# Designing a minibinder for a Paenibacillus DUF4375 protein

This site on a DUF4375 domain-containing protein from Paenibacillus poses a problem of mixed chemistry. Arginines and lysines share the surface with glutamates and aromatic rings, so a binder must bury nonpolar surface while accommodating charges of both signs.

Target sequence: MKQTDISRADFDAVRDYDLGRACVEPVFRQIRGKSMAVKAEALAQLNEGQRAVCMFEILYRHAVNSPEEYYGWISHLLGQPNMWQEVLQGLEFFADTTLIPVLERSEIYLRERNLRLGRSWEDNKLTELARDNELRNAVGEQHREFQAAALQLLETIAAYIRRKPDEFVRFVD

Starting binder, with 76 residues in three helices: MSEEEKLKEFAKEVAFYELGEAEDEEELREIARKVLEAIRELERKYGDEIPEELREVYEQLKLLVRLVEERLRRMR

Predicted complex (target, then binder):
Amino acid sequence: MKQTDISRADFDAVRDYDLGRACVEPVFRQIRGKSMAVKAEALAQLNEGQRAVCMFEILYRHAVNSPEEYYGWISHLLGQPNMWQEVLQGLEFFADTTLIPVLERSEIYLRERNLRLGRSWEDNKLTELARDNELRNAVGEQHREFQAAALQLLETIAAYIRRKPDEFVRFVD
Amino acid sequence: MSEEEKLKEFAKEVAFYELGEAEDEEELREIARKVLEAIRELERKYGDEIPEELREVYEQLKLLVRLVEERLRRMR
Repeated sequence: MKQTDISRADFDAVRDYDLGRACVEPVFRQIRGKSMAVKAEALAQLNEGQRAVCMFEILYRHAVNSPEEYYGWISHLLGQPNMWQEVLQGLEFFADTTLIPVLERSEIYLRERNLRLGRSWEDNKLTELARDNELRNAVGEQHREFQAAALQLLETIAAYIRRKPDEFVRFVD
Repeated sequence: MSEEEKLKEFAKEVAFYELGEAEDEEELREIARKVLEAIRELERKYGDEIPEELREVYEQLKLLVRLVEERLRRMR
């Protein structure tokens, strides 16, 4: 539906680590602060590449900054199977080989832990890392792996956008 | 809505939407201010004896302030 308006000069000047975010920023300004239903509806109107970038940026923004946020956000997504699959499908769009394995290892670990403890995904709270050394160590490692893989994917996304800019932006001069 | 339900919804909104969507120092400082006000209100109302049903959300609010402060430190 919407493509970001940008001059060629501005587009060329954006750092690779920032390009995906820059291309979907107008969508995020439209949907931030809105319900998940409104966000999902807006995302459904995008082309496949734009949606894949948005799904990654949502994941990245919510999960990258701390192991607590990673734990909480991954658990949140696992409690919503359609959203979890949409995230993975978006990564597959970019032919990712590094971040998907990290996410799948987290899924296996967290699902096995929840089954052992008799818990649902909604019971997983950010505050648990302070109270559970094994969880903190495991999620800490998962989060570090996520951070590294996500940086690689940011570069992959940027390369894709520079090869196919018209899928993401409308050049205005 | 009960006090517990209001605070749980507030904490969820901060944790899952506001914190991840904050883009600059001003937005992060506003998040910290709102969370600190909620903490202060609980402490003013209950002192050191936070009711059992509010203890988890109280700890969550304190964690959220620490996470915001860590983000702000990295931006400087």

All structures and binding outcomes here are predictions from modeled complexes, not measurements.

At the start, the binder's first helix sets F16 against target G72, W73 and H76, and L19 against target E69. Binder E21, E23 and E27 face a basic patch formed by target R32, K39 and R61. On the third helix, binder L63 and L67 together cover target E68, E69, L126 and T127. Each design modifies the best design so far.

## 1. E21→D

The predicted outcome of E21→D is no real change in binding. Like glutamate, the shorter aspartate on the first helix rests against target R32, hydrogen-bonds to the backbone of G33 and forms a salt bridge with K39. A backbone hydrogen bond with target R32 disappears, while binder Q60 picks up target T127. Either acid seems able to reach its partners. The starting design is retained.

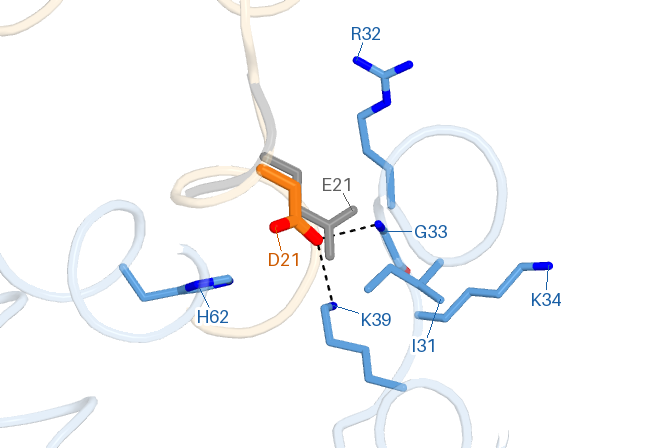
E21→D near target R32, G33 and K39, with the old side chain gray, the new one orange and target residues blue. Throughout, dashed lines are the polar contacts of just the one model drawn; the description keeps to bonds found in a majority of the models.

## 2. L36→R

The expected effect of L36→R on affinity is beneficial. This position lies on the binder's second helix, where neither leucine nor arginine makes a lasting contact with the target, so the contacts do not explain the gain. An effect on the binder's own fold or charge is possible. The replacement is carried forward.

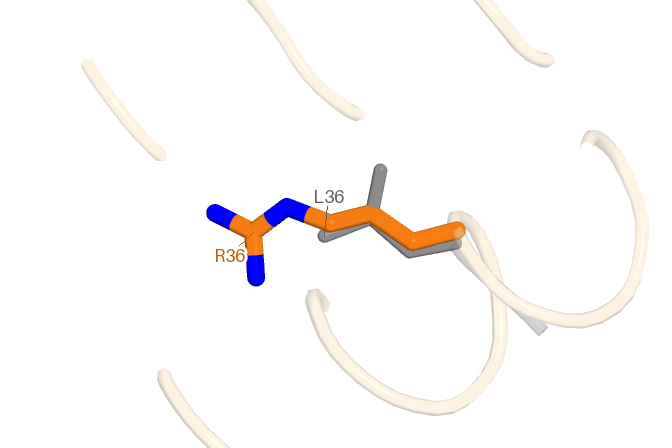
L36→R, with no target residue near enough to be drawn.

## 3. G20→E

The G20→E design is predicted to bind far less strongly than the best design so far. Glycine on the first helix only grazes target R61 and H62, whereas glutamate presses against both and pairs with R61. However, binder E23 loses its own salt bridge to that arginine, and binder L19 and L67 lose target E69 and E68, respectively. A side chain here probably crowds the interface and competes for an existing partner. Glycine stays.

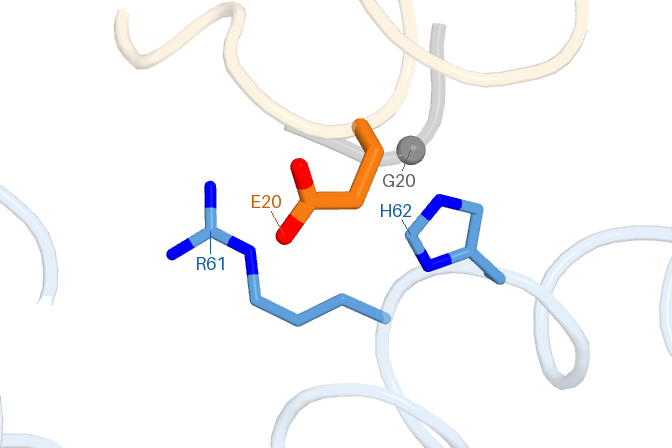
G20→E beside target R61 and H62.

## 4. L63→F

Where L63→F is made, modeled affinity falls sharply. On the third helix, phenylalanine meets the same target residues as leucine, E68, L126 and T127, but binder L67 loses contact with target E68. The larger, rigid ring may prevent the helix from settling properly, although this modest change in contacts hardly accounts for so large a loss. Leucine is retained.

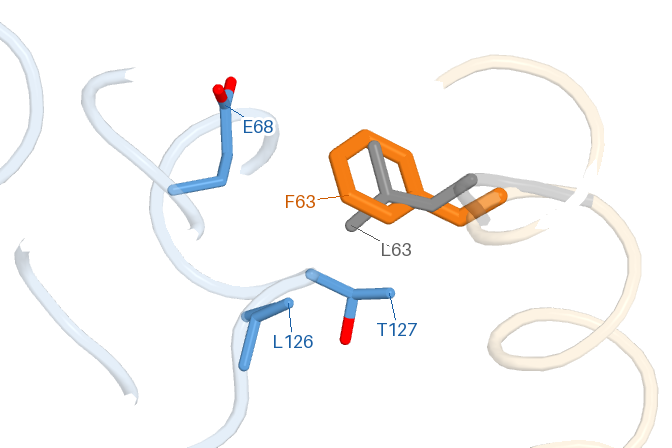
L63→F among target E68, L126 and T127.

## 5. F16→I + L19→Y + Q60→R + R66→Q

Bearing F16→I + L19→Y + Q60→R + R66→Q, the binder is predicted to bind much less strongly. It also docks differently. Binder I16 has no steady partner in place of target G72, W73 and H76, and position 19 moves from target E69 to I58. On the third helix, position 60 leaves the vicinity of target T127 for H76 and Q80. Position 66 trades its salt bridge with target E68 for contact with K125 and L126, including a hydrogen bond to the latter's backbone.

Losing the aromatic ring and the charge pair may undo the original arrangement, but no replacement can be singled out. None is kept.

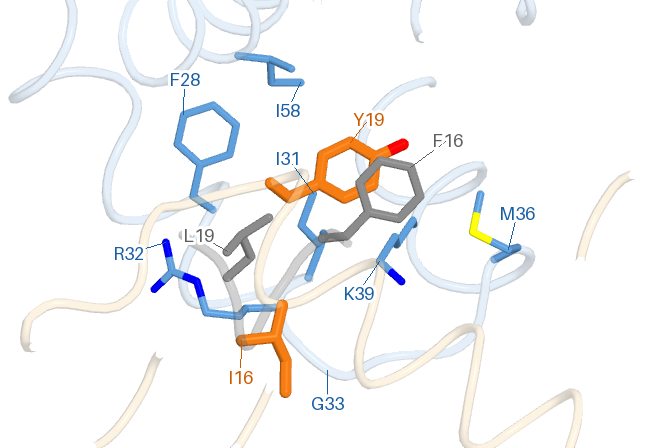
F16→I + L19→Y, with the old binder laid onto the new pose, near target F28, R32, M36 and I58.

## 6. Y17→V

When it comes to Y17→V, predicted binding gets better. Tyrosine on the first helix only skims target M36, K39, H62 and H76. Valine sits against target G33, and binder E21 regains the backbone hydrogen bond with target R32 seen at the start. A compact side chain plausibly lets this helix fit more closely against the target loop. This becomes the best design so far.

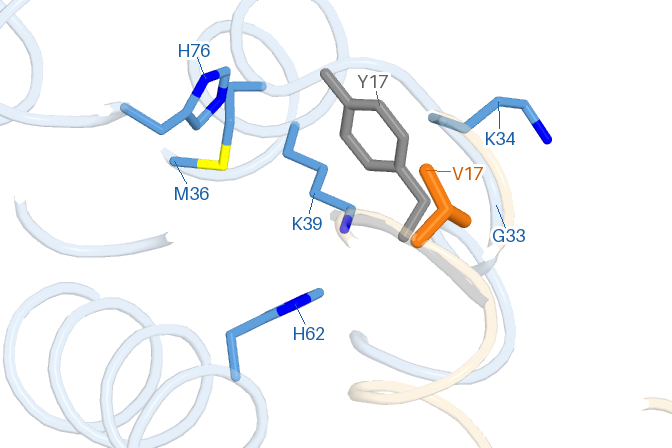
Y17→V with target G33, K34, M36, K39, H62 and H76.

## 7. L63→E

The computed outcome of L63→E is a loss of binding. Glutamate still touches target L126 and T127, but it puts a negative charge beside target E68, where leucine offers nonpolar contact. Binder L67 also loses target E69. New contacts, including a salt bridge from binder R71 to target E69, do not compensate. Repulsion between the acids is a likely cause, and leucine stays.

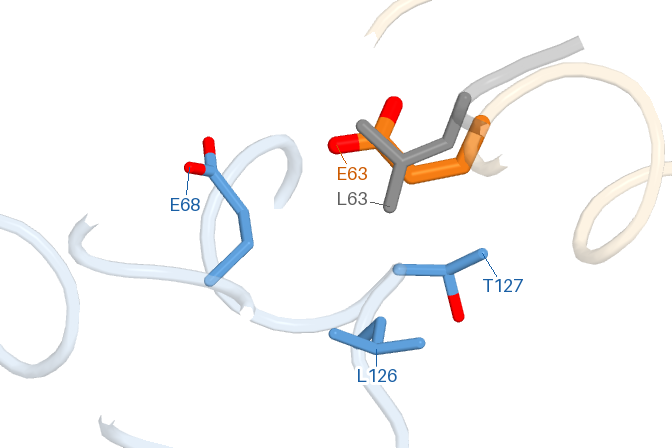
L63→E beside target E68, L126 and T127.

## 8. E4→L + E21→D + L61→F + L64→F

The predicted effect of E4→L + E21→D + L61→F + L64→F on affinity is favorable. Binder D21 preserves the glutamate's interactions with target R32, G33 and K39. Binder positions 4 and 61, on the first and third helices, have no persistent target contact before or after, while F64 just reaches target L126. Elsewhere, binder V17 gains contact with target K34, and binder E23 now lies against target R32.

The new nonpolar side chains may adjust how the helices sit together, but the gain belongs to the group. All four replacements are carried forward.

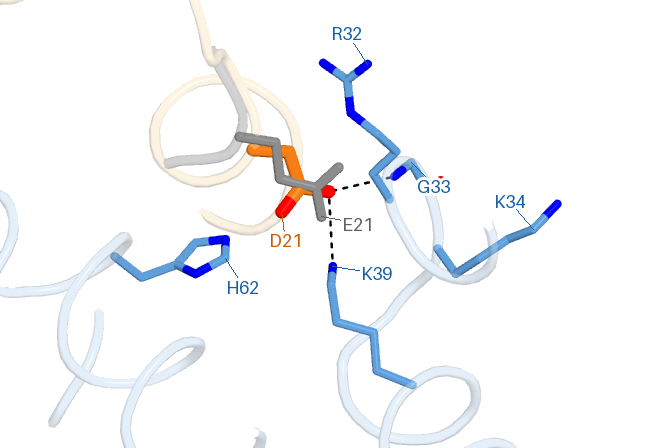
E21→D with target R32, G33, K34, K39 and H62.

## 9. L19→N

The L19→N design is expected to bind far more weakly than the best design so far. Leucine on the first helix lies against target E69, while asparagine merely brushes target H62. Binder V17 also loses target G33 and K34, and binder L67 loses target E68, though binder E23 gains contact with target R61. The leucine's nonpolar bulk apparently helps seat both helices, so it is retained.

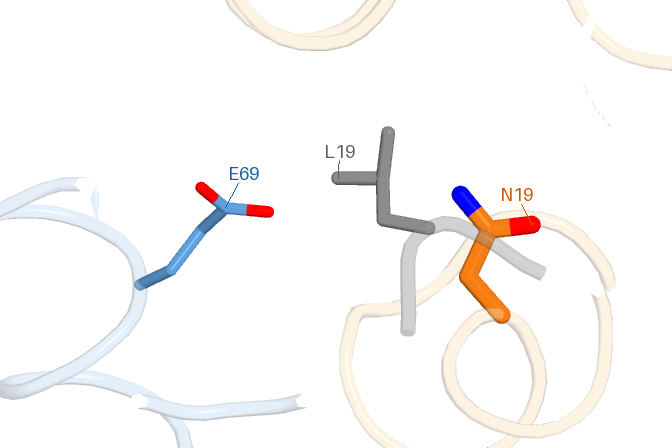
L19→N next to target E69.

## 10. V17→W + D21→E + Q60→D + E69→A

Where V17→W + D21→E + Q60→D + E69→A is made in the binder, predicted affinity drops steeply. Position 17 leaves target G33 and K34 for W73, and position 21 keeps only its backbone hydrogen bond with target R32. Position 60 exchanges contact with target T127 for a salt bridge to K125, while binder E56 loses its bonds to target T127 and R131. Binder position 69 has no regular target partner in either form.

The bulky tryptophan may push the first helix off the target loop, but its effect is not isolated. The set is dropped.

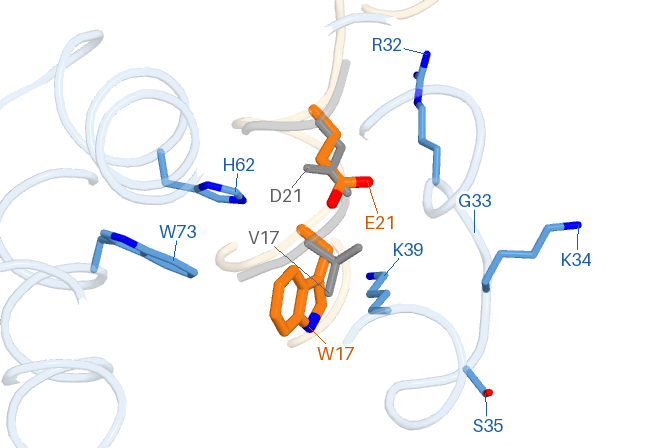
V17→W + D21→E near target R32, G33, K34, K39 and W73.

## 11. V17→Y

Bearing V17→Y, the binder is modeled as binding less strongly. Restoring tyrosine exchanges valine's close fit against target G33 and K34 for glancing contact with K34 and H62. This mirrors design 6 in a different background and suggests that the loop suits a small branched side chain better than a ring. Valine stays.

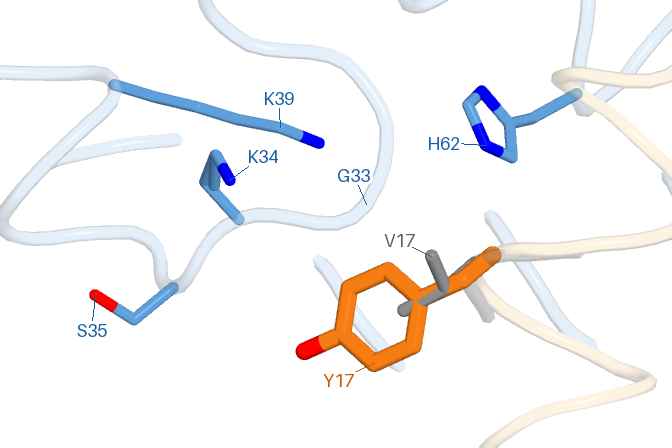
V17→Y near target G33, K34 and H62.

## 12. I50→V

With I50→V, predicted binding stays about where it was. The residue lies in a binder loop and has no sustained target contact in either form. Trimming one carbon from it appears to matter little to the interface, and isoleucine is retained.

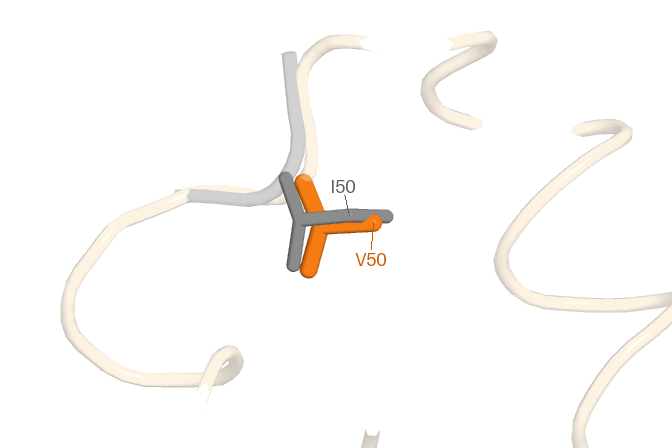
I50→V, with no target residue close enough to appear.

## 13. F16→H + L63→A + L67→N + R74→H

The predicted outcome of F16→H + L63→A + L67→N + R74→H is a large loss of binding. The binder cannot be placed reliably, so its new contacts are unknown. Beforehand, binder F16 covers target G72, W73 and H76, the leucines cover target E68, E69, L126 and T127, and binder R74 hydrogen-bonds to the backbone of target N65. Smaller or more polar residues probably remove too much nonpolar contact at once, though their shares cannot be separated. None is kept.

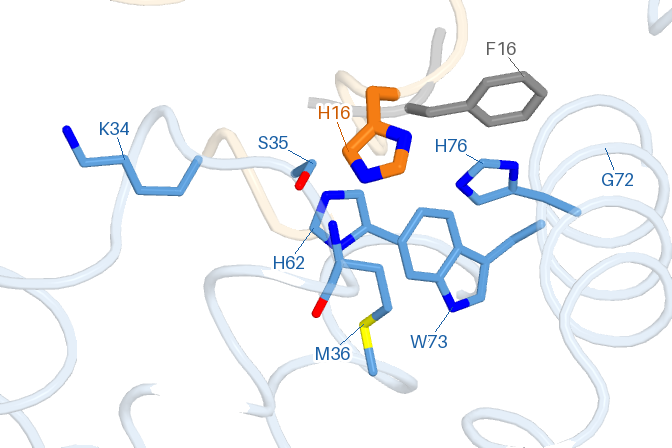
F16→H, laid onto the earlier design's pose, near target H62, G72, W73 and H76.

## 14. G20→N + E23→F + L63→K + L67→K

The expected effect of G20→N + E23→F + L63→K + L67→K on affinity is severely detrimental. No trustworthy docking emerges, so any explanation rests on the old contacts. Phenylalanine in the binder loop cannot reproduce the salt bridges from E23 to target R32 and R61, and asparagine adds bulk near target R61 and H62. The lysines might seem to complement target E68 and E69, but any such attraction fails to rescue this combination. The best design so far is unchanged.

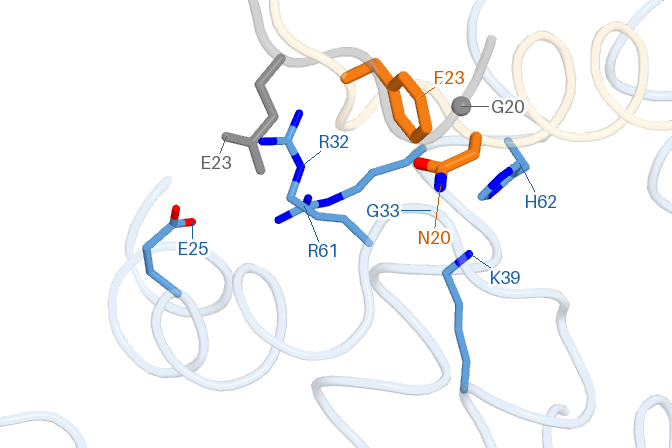
G20→N + E23→F, laid onto the earlier design's pose, near target E25, R32, R61 and H62.

## 15. E27→Y

The E27→Y design is computed to bind much more weakly than the best design so far. Glutamate on the second helix forms a salt bridge with target R32, whereas tyrosine finds no stable partner. The binder shifts: its V17 loses target G33 and K34, its D21 no longer rests against target R32, and its E23 gains a salt bridge to target R21. The original charge pair likely holds this part of the interface in register. Glutamate stays.

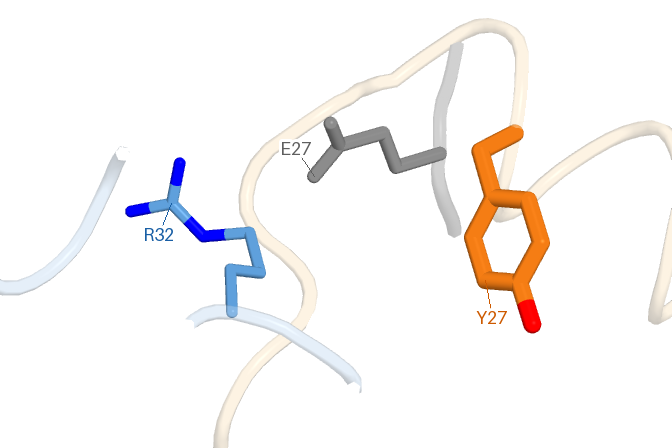
E27→Y beside target R32.

## 16. E56→D

Where E56→D is made, predicted affinity is essentially preserved. Glutamate on the third helix touches target K125, hydrogen-bonds to T127 and forms a salt bridge with R131. The shorter aspartate only just reaches target K125 and T127. Those polar bonds may be worth little overall, perhaps because water competes for them. The replacement is not adopted.

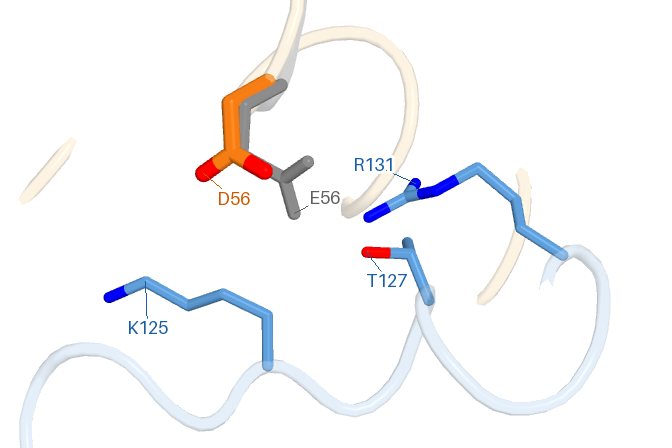
E56→D with target K125, T127 and R131.

## 17. E13→M

Bearing E13→M, the binder is expected to bind with about the same strength. Both side chains at this first-helix position make only marginal contact with target G33. Exchanging a charge for a nonpolar chain seems to matter little at the edge of the interface. Glutamate is retained.

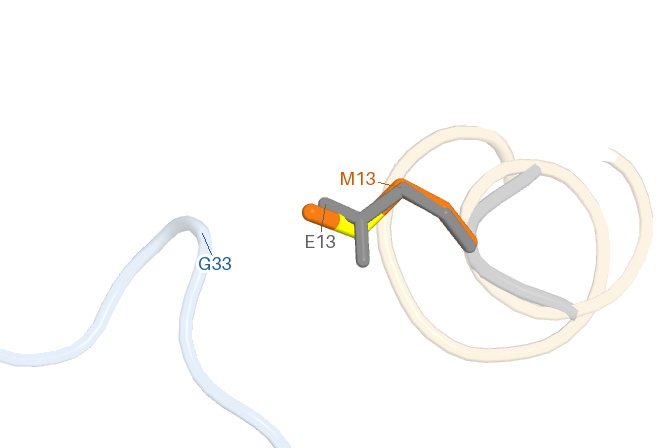
E13→M near target G33.

## 18. D21→E

As for D21→E, modeled binding remains much as it was. Glutamate keeps the aspartate's interactions with target R32, G33 and K39, although binder V17 loses target K34. Together with design 1, this suggests that the acid's length alone explains neither the gain in design 8 nor the loss in design 10. Aspartate stays.

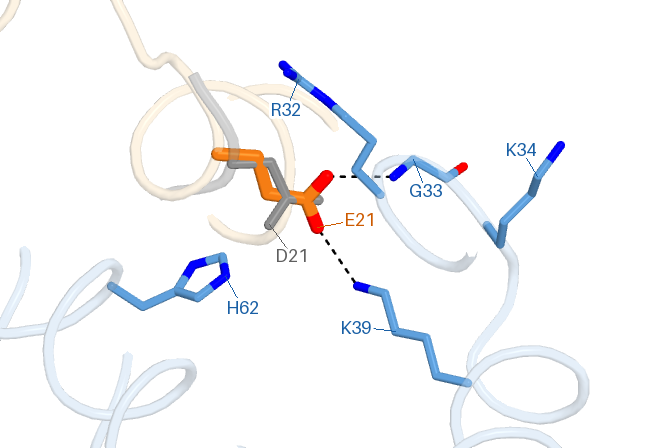
D21→E with target R32, G33, K34 and K39.

## The final design and what the target favors

The best overall is design 8, which carries E4→L + Y17→V + E21→D + L36→R + L61→F + L64→F. It is predicted to bind far better than the starting binder, and its interface is modeled with confidence.

Final sequence: MSELEKLKEFAKEVAFVELGDAEDEEELREIARKVREAIRELERKYGDEIPEELREVYEQFKLFVRLVEERLRRMR

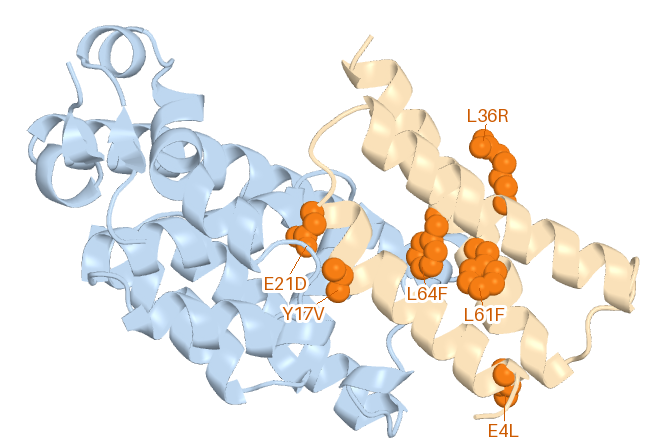
The whole final complex, with the target pale blue, the binder pale orange and side chains that differ from the start as orange spheres.

On the binder's first helix, the predictions favor compact valine over tyrosine at 17, against target G33 and K34. They also favor leucine at 19, beside target E69, and glycine at 20, where room appears limited. Binder F16 covers target G72, W73 and H76 and seems worth keeping, although it is replaced only in combinations.

Facing the target's basic patch, the models favor acids. Either aspartate or glutamate serves at binder position 21, and binder E27 appears especially important as a partner for target R32. Binder E23 bridges target R32 and R61, but is not tested alone.

On the third helix, the predictions favor leucine at 63 over a ring or an acid, with less direct support for leucine at 67. Binder positions 13, 50 and 56 tolerate the replacements tried. Binder R36 and the group of L4, F61 and F64 accompany predicted gains with little or no target contact. Overall, the models argue against adding bulk where the fit is close, making the interface leucines polar, or removing the acids around target R32.